User: The target is a cyclophilin-like domain-containing protein, possibly just one domain of it: MSLALIINGTTLHVTLANNSSAEELKKKLSSGNVTINMKDYSNFEKVGDLGFSLPTNDEDIHTDFGDLILYEGHYFVIYYDKNHWNFTKIGKIQNISQNELKKLLGSGNVTVTLKLGSN

The starting binder is a nanobody: QVQLQESGGGLVQAGGSLRLSCTTSGFDIEPYTISWFRQAPGEEREFVGRIMTGFDTTRYADSVKGRFTISRDNAKNTFYLQMNSLKTEDTAVYYCAASPGLGTVGYWGQGTQVTVSS

Predicted starting complex, target first:
């Protein structure tokens, strides 16, 4: 099962992690799309509140562009550069370069929508 | 250059209150996380609480929840730790710390001593 991440009218394909956090997110999305208002955080990540909590599966993770992260059970994070912490991996955006992702996310705030993938 | 300076530590009786300040300077980028940690003699440094500046949301360790409150004064680049109902167990050096992004602390202050007498 995959997700779609919609940013500024562009649909991106996400490969989900194999963990309970990703599974519960899928269950939430079966009830409707989730729209998240995200802020730019330190020039390598966009961070927004999901509006609900998910179980965590924190691991020592080195992020890179395209990584989707759950922080503290309710923050959804899109990485467009490197970071390192105990994070829960939700998934990875596929088929995009770092420069394309940065342009799509833009500077500052961005609103994104999560939905279940059509497959 | 990023700098953090704590102040407001001192001696206080159990049951009393104290407010610590953390003055920040030199940050190029917002938002960031400001955290408070403490370290008692012979102990590991312990998380107390944090504020995420972009969201103005706080989180606290269970041992201080309901007694300690983090706040900020944007006009002064200052963050506060209000400590109420102090216990002798709260005796420690208190540090403010800044993370430029989520996760690893990038910068530490020098610490301020809080001593709670019975």
């Amino acid at each position: 099962m995959s997700l779609a991440l919609i940013i500024n009218g562009t649909t991106l394909h996400v490969t989900l992690a194999n963990n309970s956090s990703a599974e519960e997110l899928k269950k939430k999305l079966s009830s409707g799309n989730v729209t998240i208002n995200m802020k730019d955080y330190s020039n390598f990540e966009k961070v927004g509140d999901l509006g609900f909590s998910l179980p965590t599966n924190d691991e020592d993770i080195h992020t890179d562009f395209g990584d989707l992260i759950l922080y503290e059970g309710h923050y959804f994070v899109i990485y467009y550069d490197k970071n390192h912490w105990n994070f829960t991996k939700i998934g990875k955006i596929q088929n995009i370069s770092q420069n394309e992702l940065k342009k799509l996310l833009g500077s500052g705030n961005v609103t994104v929508t999560l939905k279940l993938g059509s497959n | 250059q990023v700098q953090l300076q704590e102040s407001g530590g001192g001696l206080v009786q159990a049951g009393g209150s104290l407010r610590l300040s953390c003055t920040t300077s030199g940050f190029d980028i917002e938002p960031y996380t400001i955290s408070w940690f403490r370290q008692a003699p012979g102990e590991e440094r312990e998380f107390v609480g944090r504020i995420m500046t972009g969201f103005d949301t706080t989180r606290y360790a269970d041992s201080v929840k309901g007694r300690f409150t983090i706040s900020r004064d944007n006009a002064k680049n200052t963050f506060y730790l209000q400590m109420n109902s102090l216990k002798t167990e709260d005796t420690a050096v208190y540090y403010c710390a800044a993370s430029p992004g989520l996760g690893t602390v990038g910068y530490w202050g020098q610490g301020t001593q809080v001593t709670v007498s019975s």

Where do they meet?

Model: Mostly along the target's strands. The binder's CDR3 sets Leu102 among target Tyr41, Val47, Tyr71, Val77 and Phe87. In CDR2, Met52 and Phe55 lie against target Tyr75, while Arg50 and Arg59 form salt bridges with target Glu72. Numbering is sequential along each chain, not by an antibody scheme. All structures and outcomes here are computed, not measured.

User: Does Gly54Asp damage binding?

Model: It does; predicted binding suffers. Gly54 in CDR2 grazes target Lys39 and Tyr41. The variant cannot be placed reliably, so a need for glycine's small size or flexibility is only an inference.

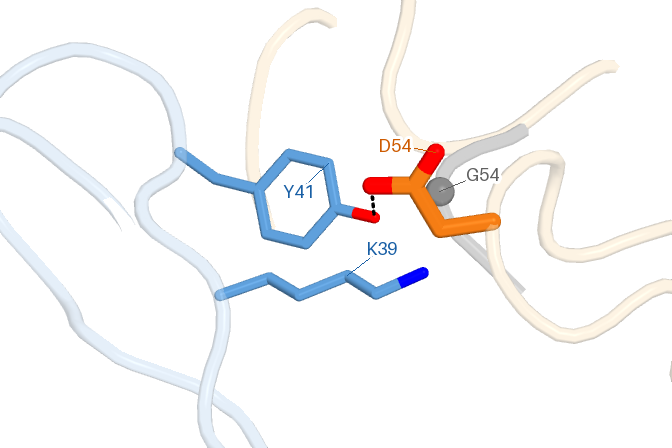
Gly54Asp, with the old residue gray, the new one orange, and target Lys39 and Tyr41 blue. These views use one predicted model apiece and draw its polar contacts as dashes; only those that persist from model to model count as bonds in the text.

User: Rate Leu102Phe as positive, negative or null for affinity.

Model: Negative, the predictions say. Leucine fills a largely hydrophobic site while its backbone hydrogen-bonds to target Glu45 and Asn83. A rigid ring may fit poorly there, though no dependable structure confirms it.

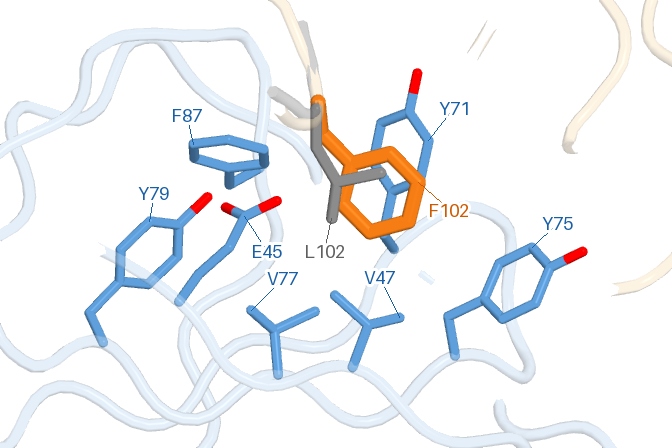
Leu102Phe among target Val47, Tyr71, Val77 and Phe87.

User: Is Glu30Tyr/Gly103Leu better, worse or a tie?

Model: Worse, as modelled. Glu30 lightly contacts target Asp40, and Gly103 skims target Tyr71 and Trp85. Both substitutions add bulk, but the resulting pose is uncertain and neither can be singled out.

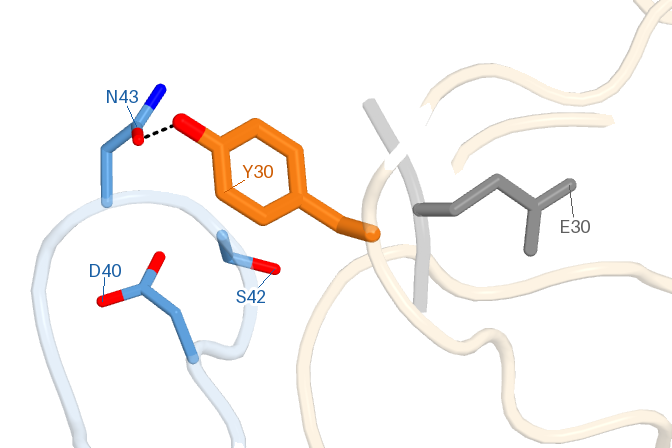
Glu30Tyr near target Asp40, Ser42 and Asn43.

User: Does Pro100Glu/Gly103Pro compromise binding relative to the parent sequence?

Model: Yes, it is predicted to. The parent's Pro100 makes a backbone hydrogen bond to target Ser42. Relocating a proline could reshape CDR3 around Leu102, but the new contacts are unresolved.

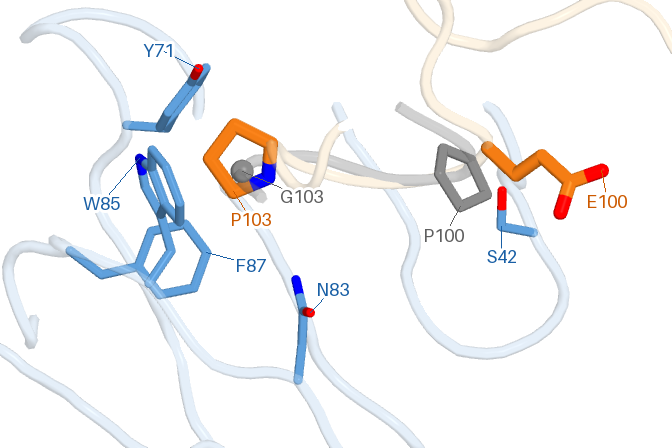
Pro100Glu/Gly103Pro with target Ser42, Tyr71 and Trp85.

User: Assess whether Ile29Ser/Met52Phe harms binding.

Model: It does; computed binding declines. Ile29 brushes target Ser42 and Asn43, while Met52 rests on target Tyr41 and Tyr75. One position turns polar and the other stiffer, but without a trustworthy pose the cause stays open.

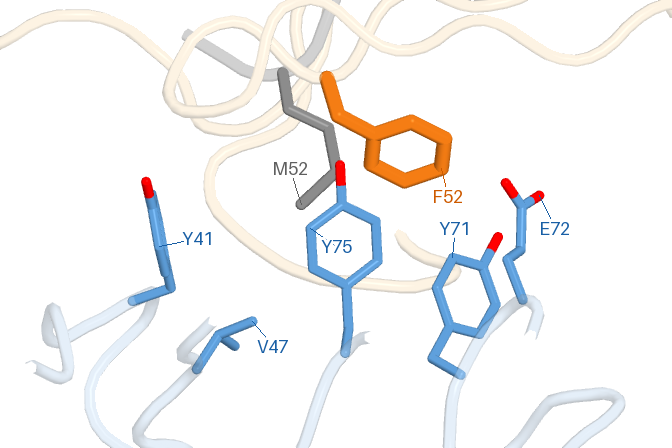
Met52Phe beside target Tyr41, Tyr71 and Tyr75.

User: How does Met52Trp/Phe55Ile rate for affinity?

Model: Strongly negative, by prediction. Phe55 normally covers target Lys39, Val47, Gly48 and Tyr75. Removing its ring while enlarging Met52 may spoil their shared fit, although no convincing complex emerges.

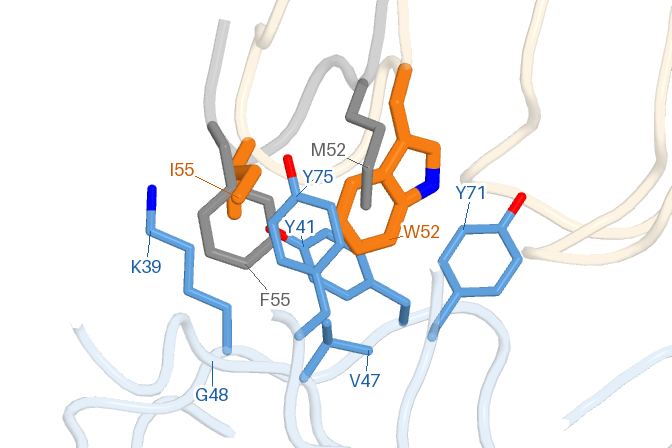
Met52Trp/Phe55Ile with target Lys39, Tyr41, Val47 and Tyr75.

User: Tag Thr104Pro as better, worse or a tie.

Model: Better, by a large predicted margin. Threonine only skims target His84 and Trp85, whereas proline settles against Trp85. Its ring suits an aromatic face and may also steady CDR3. This variant becomes the parent sequence.

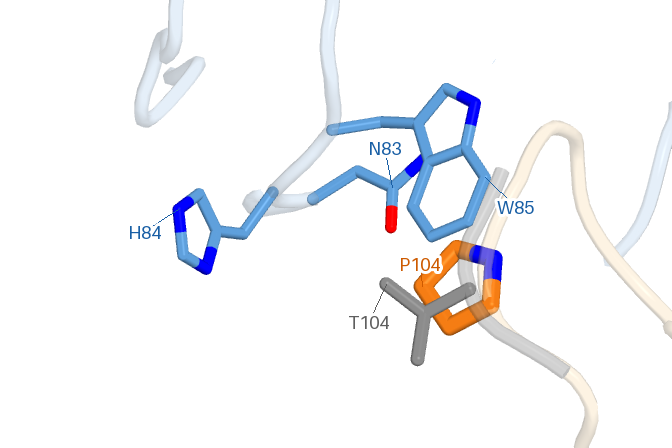
Thr104Pro beside target Asn83, His84 and Trp85.

User: Does Pro31Glu compromise binding?

Model: No, it roughly matches the parent in predicted binding. Proline lies against target Lys39 and Tyr41; glutamate meets target Ser42, close to the negative Asp40. Binder Tyr32, Thr33 and Gly54 gain hydrogen bonds, perhaps offset by charge repulsion and reduced packing at Phe55 and Leu102. The parent stays.

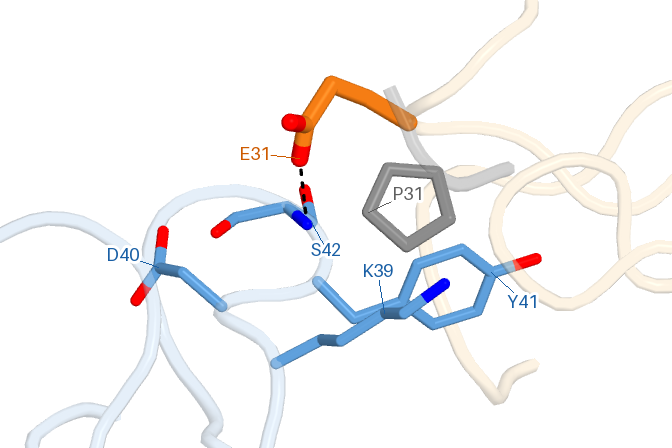
Pro31Glu with target Lys39, Asp40, Tyr41 and Ser42.

User: Assess whether Tyr32Val/Pro104Ile damages binding.

Model: It does; predicted binding falls sharply. Position 32 stays marginal to target Tyr41, but isoleucine loses proline's fit against target Trp85, and Leu102 loses its packing with Tyr41. That is consistent with Pro104 mattering, though Val32 may share the blame.

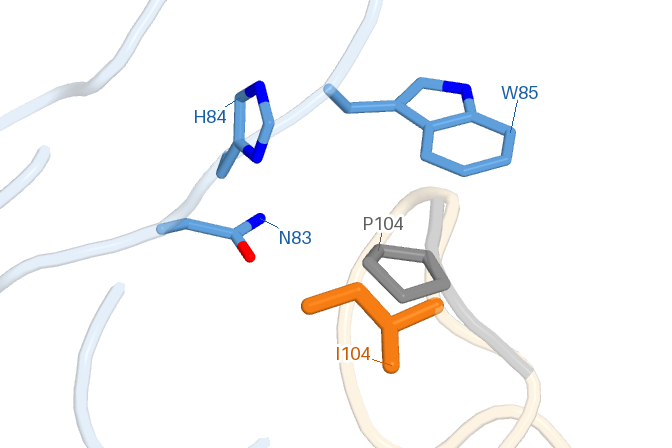
Pro104Ile near target Asn83, His84 and Trp85.

User: Is Tyr32Phe/Pro100Glu positive, negative or null?

Model: Negative for computed affinity. Phe32 reaches further in, against target Tyr41, Val47 and Tyr71, and Glu100 and Gly101 gain backbone hydrogen bonds to target Ser42. However, binder Pro31, Met52 and Phe55 each lose packing, which may outweigh those gains.

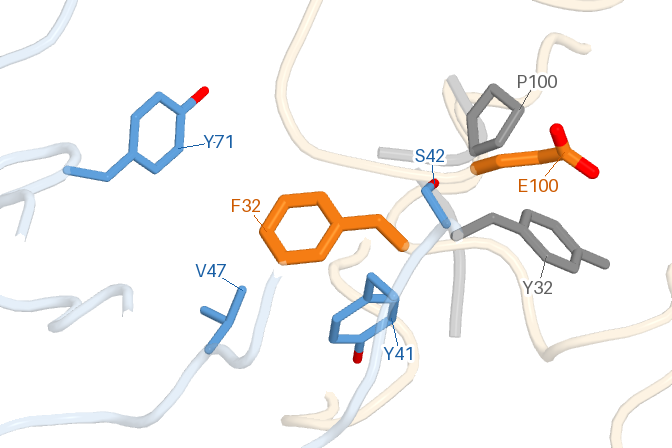
Tyr32Phe/Pro100Glu with target Tyr41, Ser42, Val47 and Tyr71.

User: Better, worse or a tie for Glu30Gln/Gly101Asn?

Model: Far worse, as predicted. Glu30 is peripheral, near target Asp40, while Gly101 passes lightly over target Tyr41, Ser42, Phe44 and Glu45. Asparagine might crowd that stretch, but the structure is too uncertain to implicate either substitution.

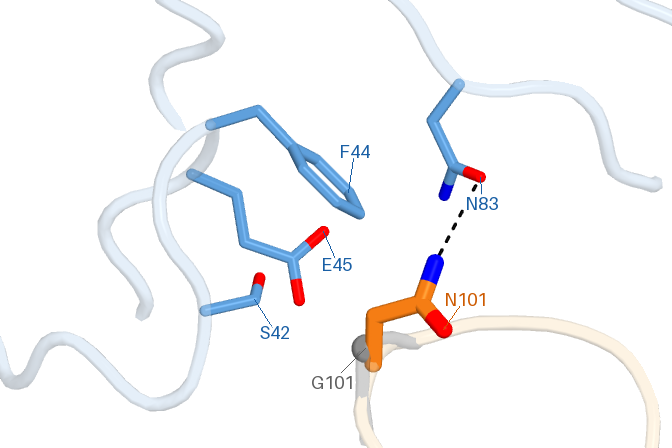
Gly101Asn near target Ser42, Phe44 and Glu45.

User: Does Pro31Glu/Thr57Asp compromise binding relative to the parent sequence?

Model: No, it is a predicted improvement. Glu31 hydrogen-bonds to the backbone of target Ser42, Tyr32 and Thr33 bond to target Tyr41, and Gly54 to target Lys39, although Met52 and Phe55 lose some packing. Asp57 keeps threonine's hydrogen bond to target Tyr75.

Since Pro31Glu alone ties, Asp57 appears to make the difference, by itself or with Glu31. The contacts don't explain why, as the new acids sit near like charges on target Asp40 and Glu72. Both substitutions carry forward.

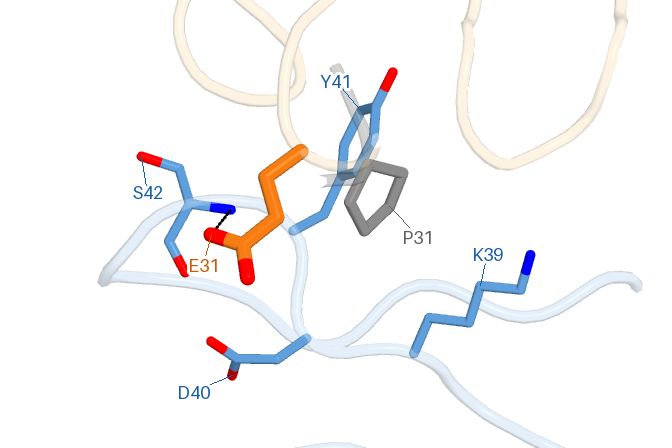
Pro31Glu beside target Asp40, Tyr41 and Ser42.

User: Assess whether Glu31Arg/Leu102Val hurts binding.

Model: It does; modelled binding weakens. Arg31 replaces the like-charge pairing with a salt bridge to target Asp40. Val102 keeps the backbone hydrogen bonds but no longer presses against target Glu45 and Val47. Leucine's reach plausibly matters more than the new charge pair.

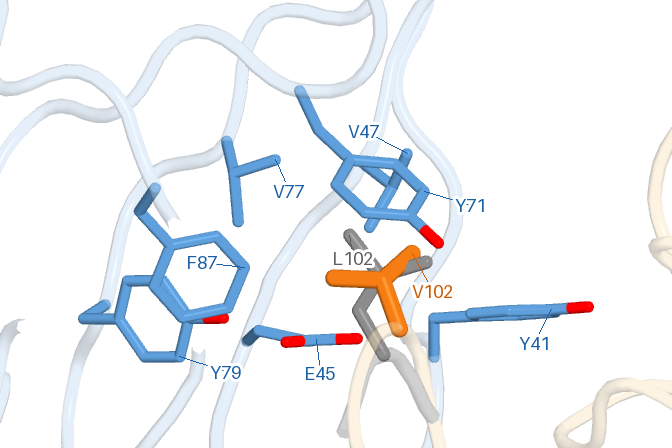
Leu102Val among target Tyr41, Glu45, Val47 and Phe87.

User: Rate Pro100Glu/Pro104Asn for affinity.

Model: Negative, going by the prediction. Glu100 gains a hydrogen bond to target Ser42, and Asn104 bonds to target His84 while staying against Trp85. Yet Leu102 loses its packing with target Val47. Removing both prolines may loosen the loop.

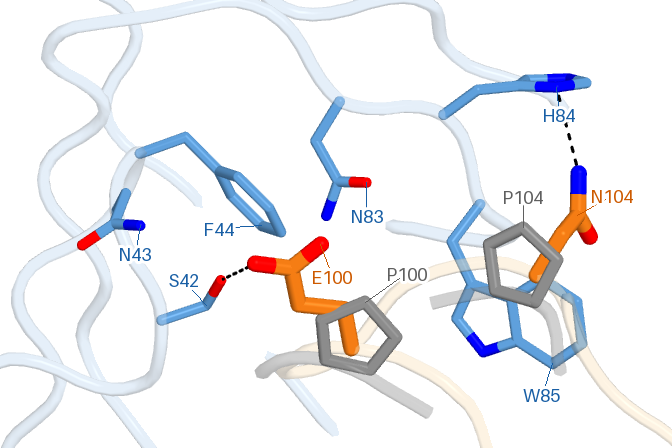
Pro100Glu/Pro104Asn with target Ser42, Phe44, His84 and Trp85.

User: Tag Gly103Gln/Val105Pro as better, worse or a tie.

Model: Better, as computed. Where glycine makes only glancing contact, Gln103 leans on target Phe44 and hydrogen-bonds to target Asn83. Leu102 adds contact with target Trp85, and Met52 and Thr53 engage target Tyr41. Position 105 has no persistent contact before or after, but proline could help by shaping the loop. Both join the parent sequence.

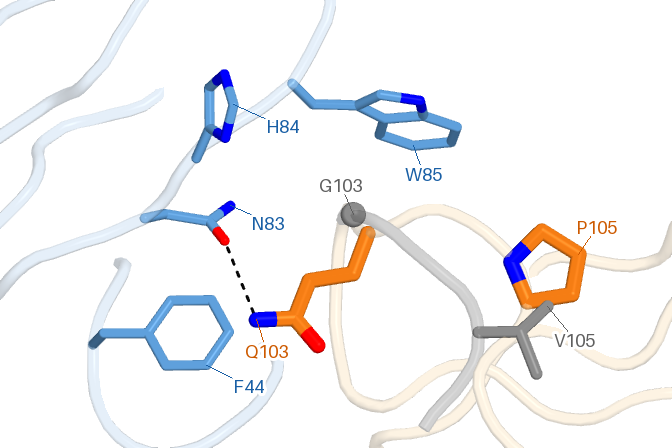
Gly103Gln/Val105Pro with target Phe44, Asn83 and Trp85.

User: Does Thr33Tyr/Gly54Trp compromise binding?

Model: Yes, weaker binding is expected. Thr33's hydrogen bonds to target Tyr41 and Gly54's to target Lys39 give way to packing. Tyr33 bonds to target Glu45 and Glu31 pairs with target Lys39, but Glu31 and Tyr32 lose their earlier hydrogen bonds. The large rings may disrupt a close-fitting network.

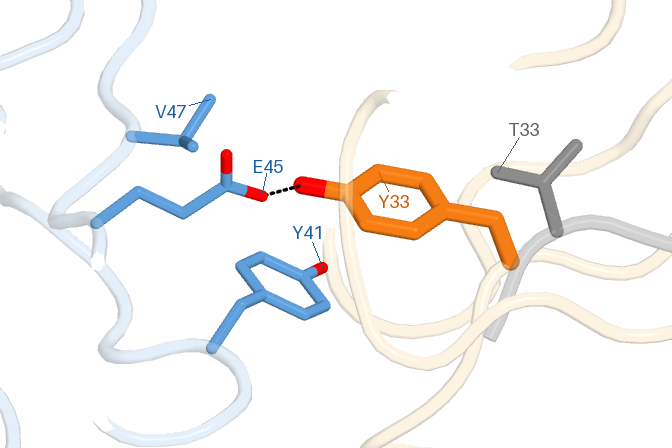
Thr33Tyr beside target Tyr41, Glu45 and Val47.

User: Assess whether Met52Leu/Pro100Glu damages binding.

Model: It doesn't; predicted binding is about level. Leucine, similar in size and also hydrophobic, preserves methionine's contacts with target Tyr41, Tyr71 and Tyr75. Glu100 gains a hydrogen bond to target Ser42, while Gln103 loses its bond to target Asn83 and Leu102 its packing with target Val77. The parent is kept.

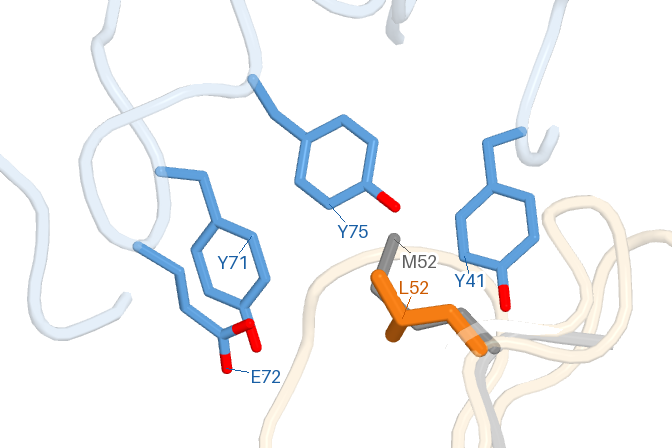
Met52Leu among target Tyr41, Tyr71 and Tyr75.

User: Which design ranks highest overall?

Model: The one carrying Pro31Glu/Thr57Asp/Gly103Gln/Thr104Pro/Val105Pro, which has a confidently modelled interface and is predicted to bind far better than the start: QVQLQESGGGLVQAGGSLRLSCTTSGFDIEEYTISWFRQAPGEEREFVGRIMTGFDDTRYADSVKGRFTISRDNAKNTFYLQMNSLKTEDTAVYYCAASPGLQPPGYWGQGTQVTVSS

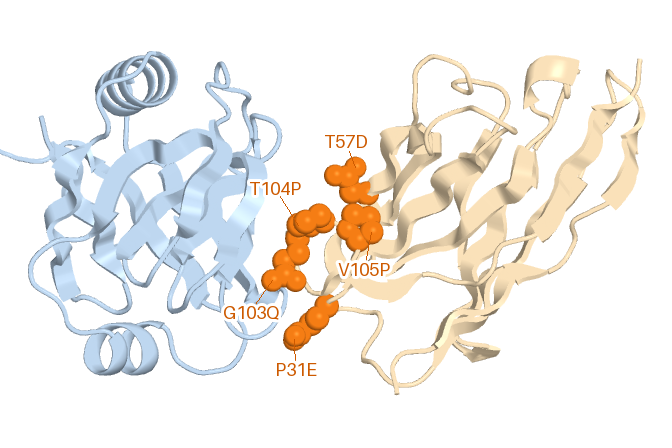
The final complex, with the target pale blue, the binder pale orange and side chains that differ from the start as orange spheres.

User: What does this target want from a binder?

Model: In CDR3, the predictions favor leucine at 102, filling the site lined by target Tyr41, Tyr71, Val77 and Phe87, and proline at 104 against target Trp85. Gln103, reaching target Phe44 and Asn83, is favored together with Pro105.

In CDR2, they favor a medium-sized hydrophobic residue at 52 and phenylalanine at 55 against the target's tyrosines, with Arg50 and Arg59 retained opposite target Glu72. Asp57, bonding to target Tyr75, does well alongside Glu31 in CDR1. Small residues at 33 and 54 appear to preserve the hydrogen bonds to target Tyr41 and Lys39.

They argue against phenylalanine at 102 and aspartate at 54. Paired substitutions also suggest avoiding valine at 102, aromatics at 52, and replacement of Gly101 or Pro104. Extra hydrogen bonds or salt bridges do not seem to compensate for disturbing that central fit.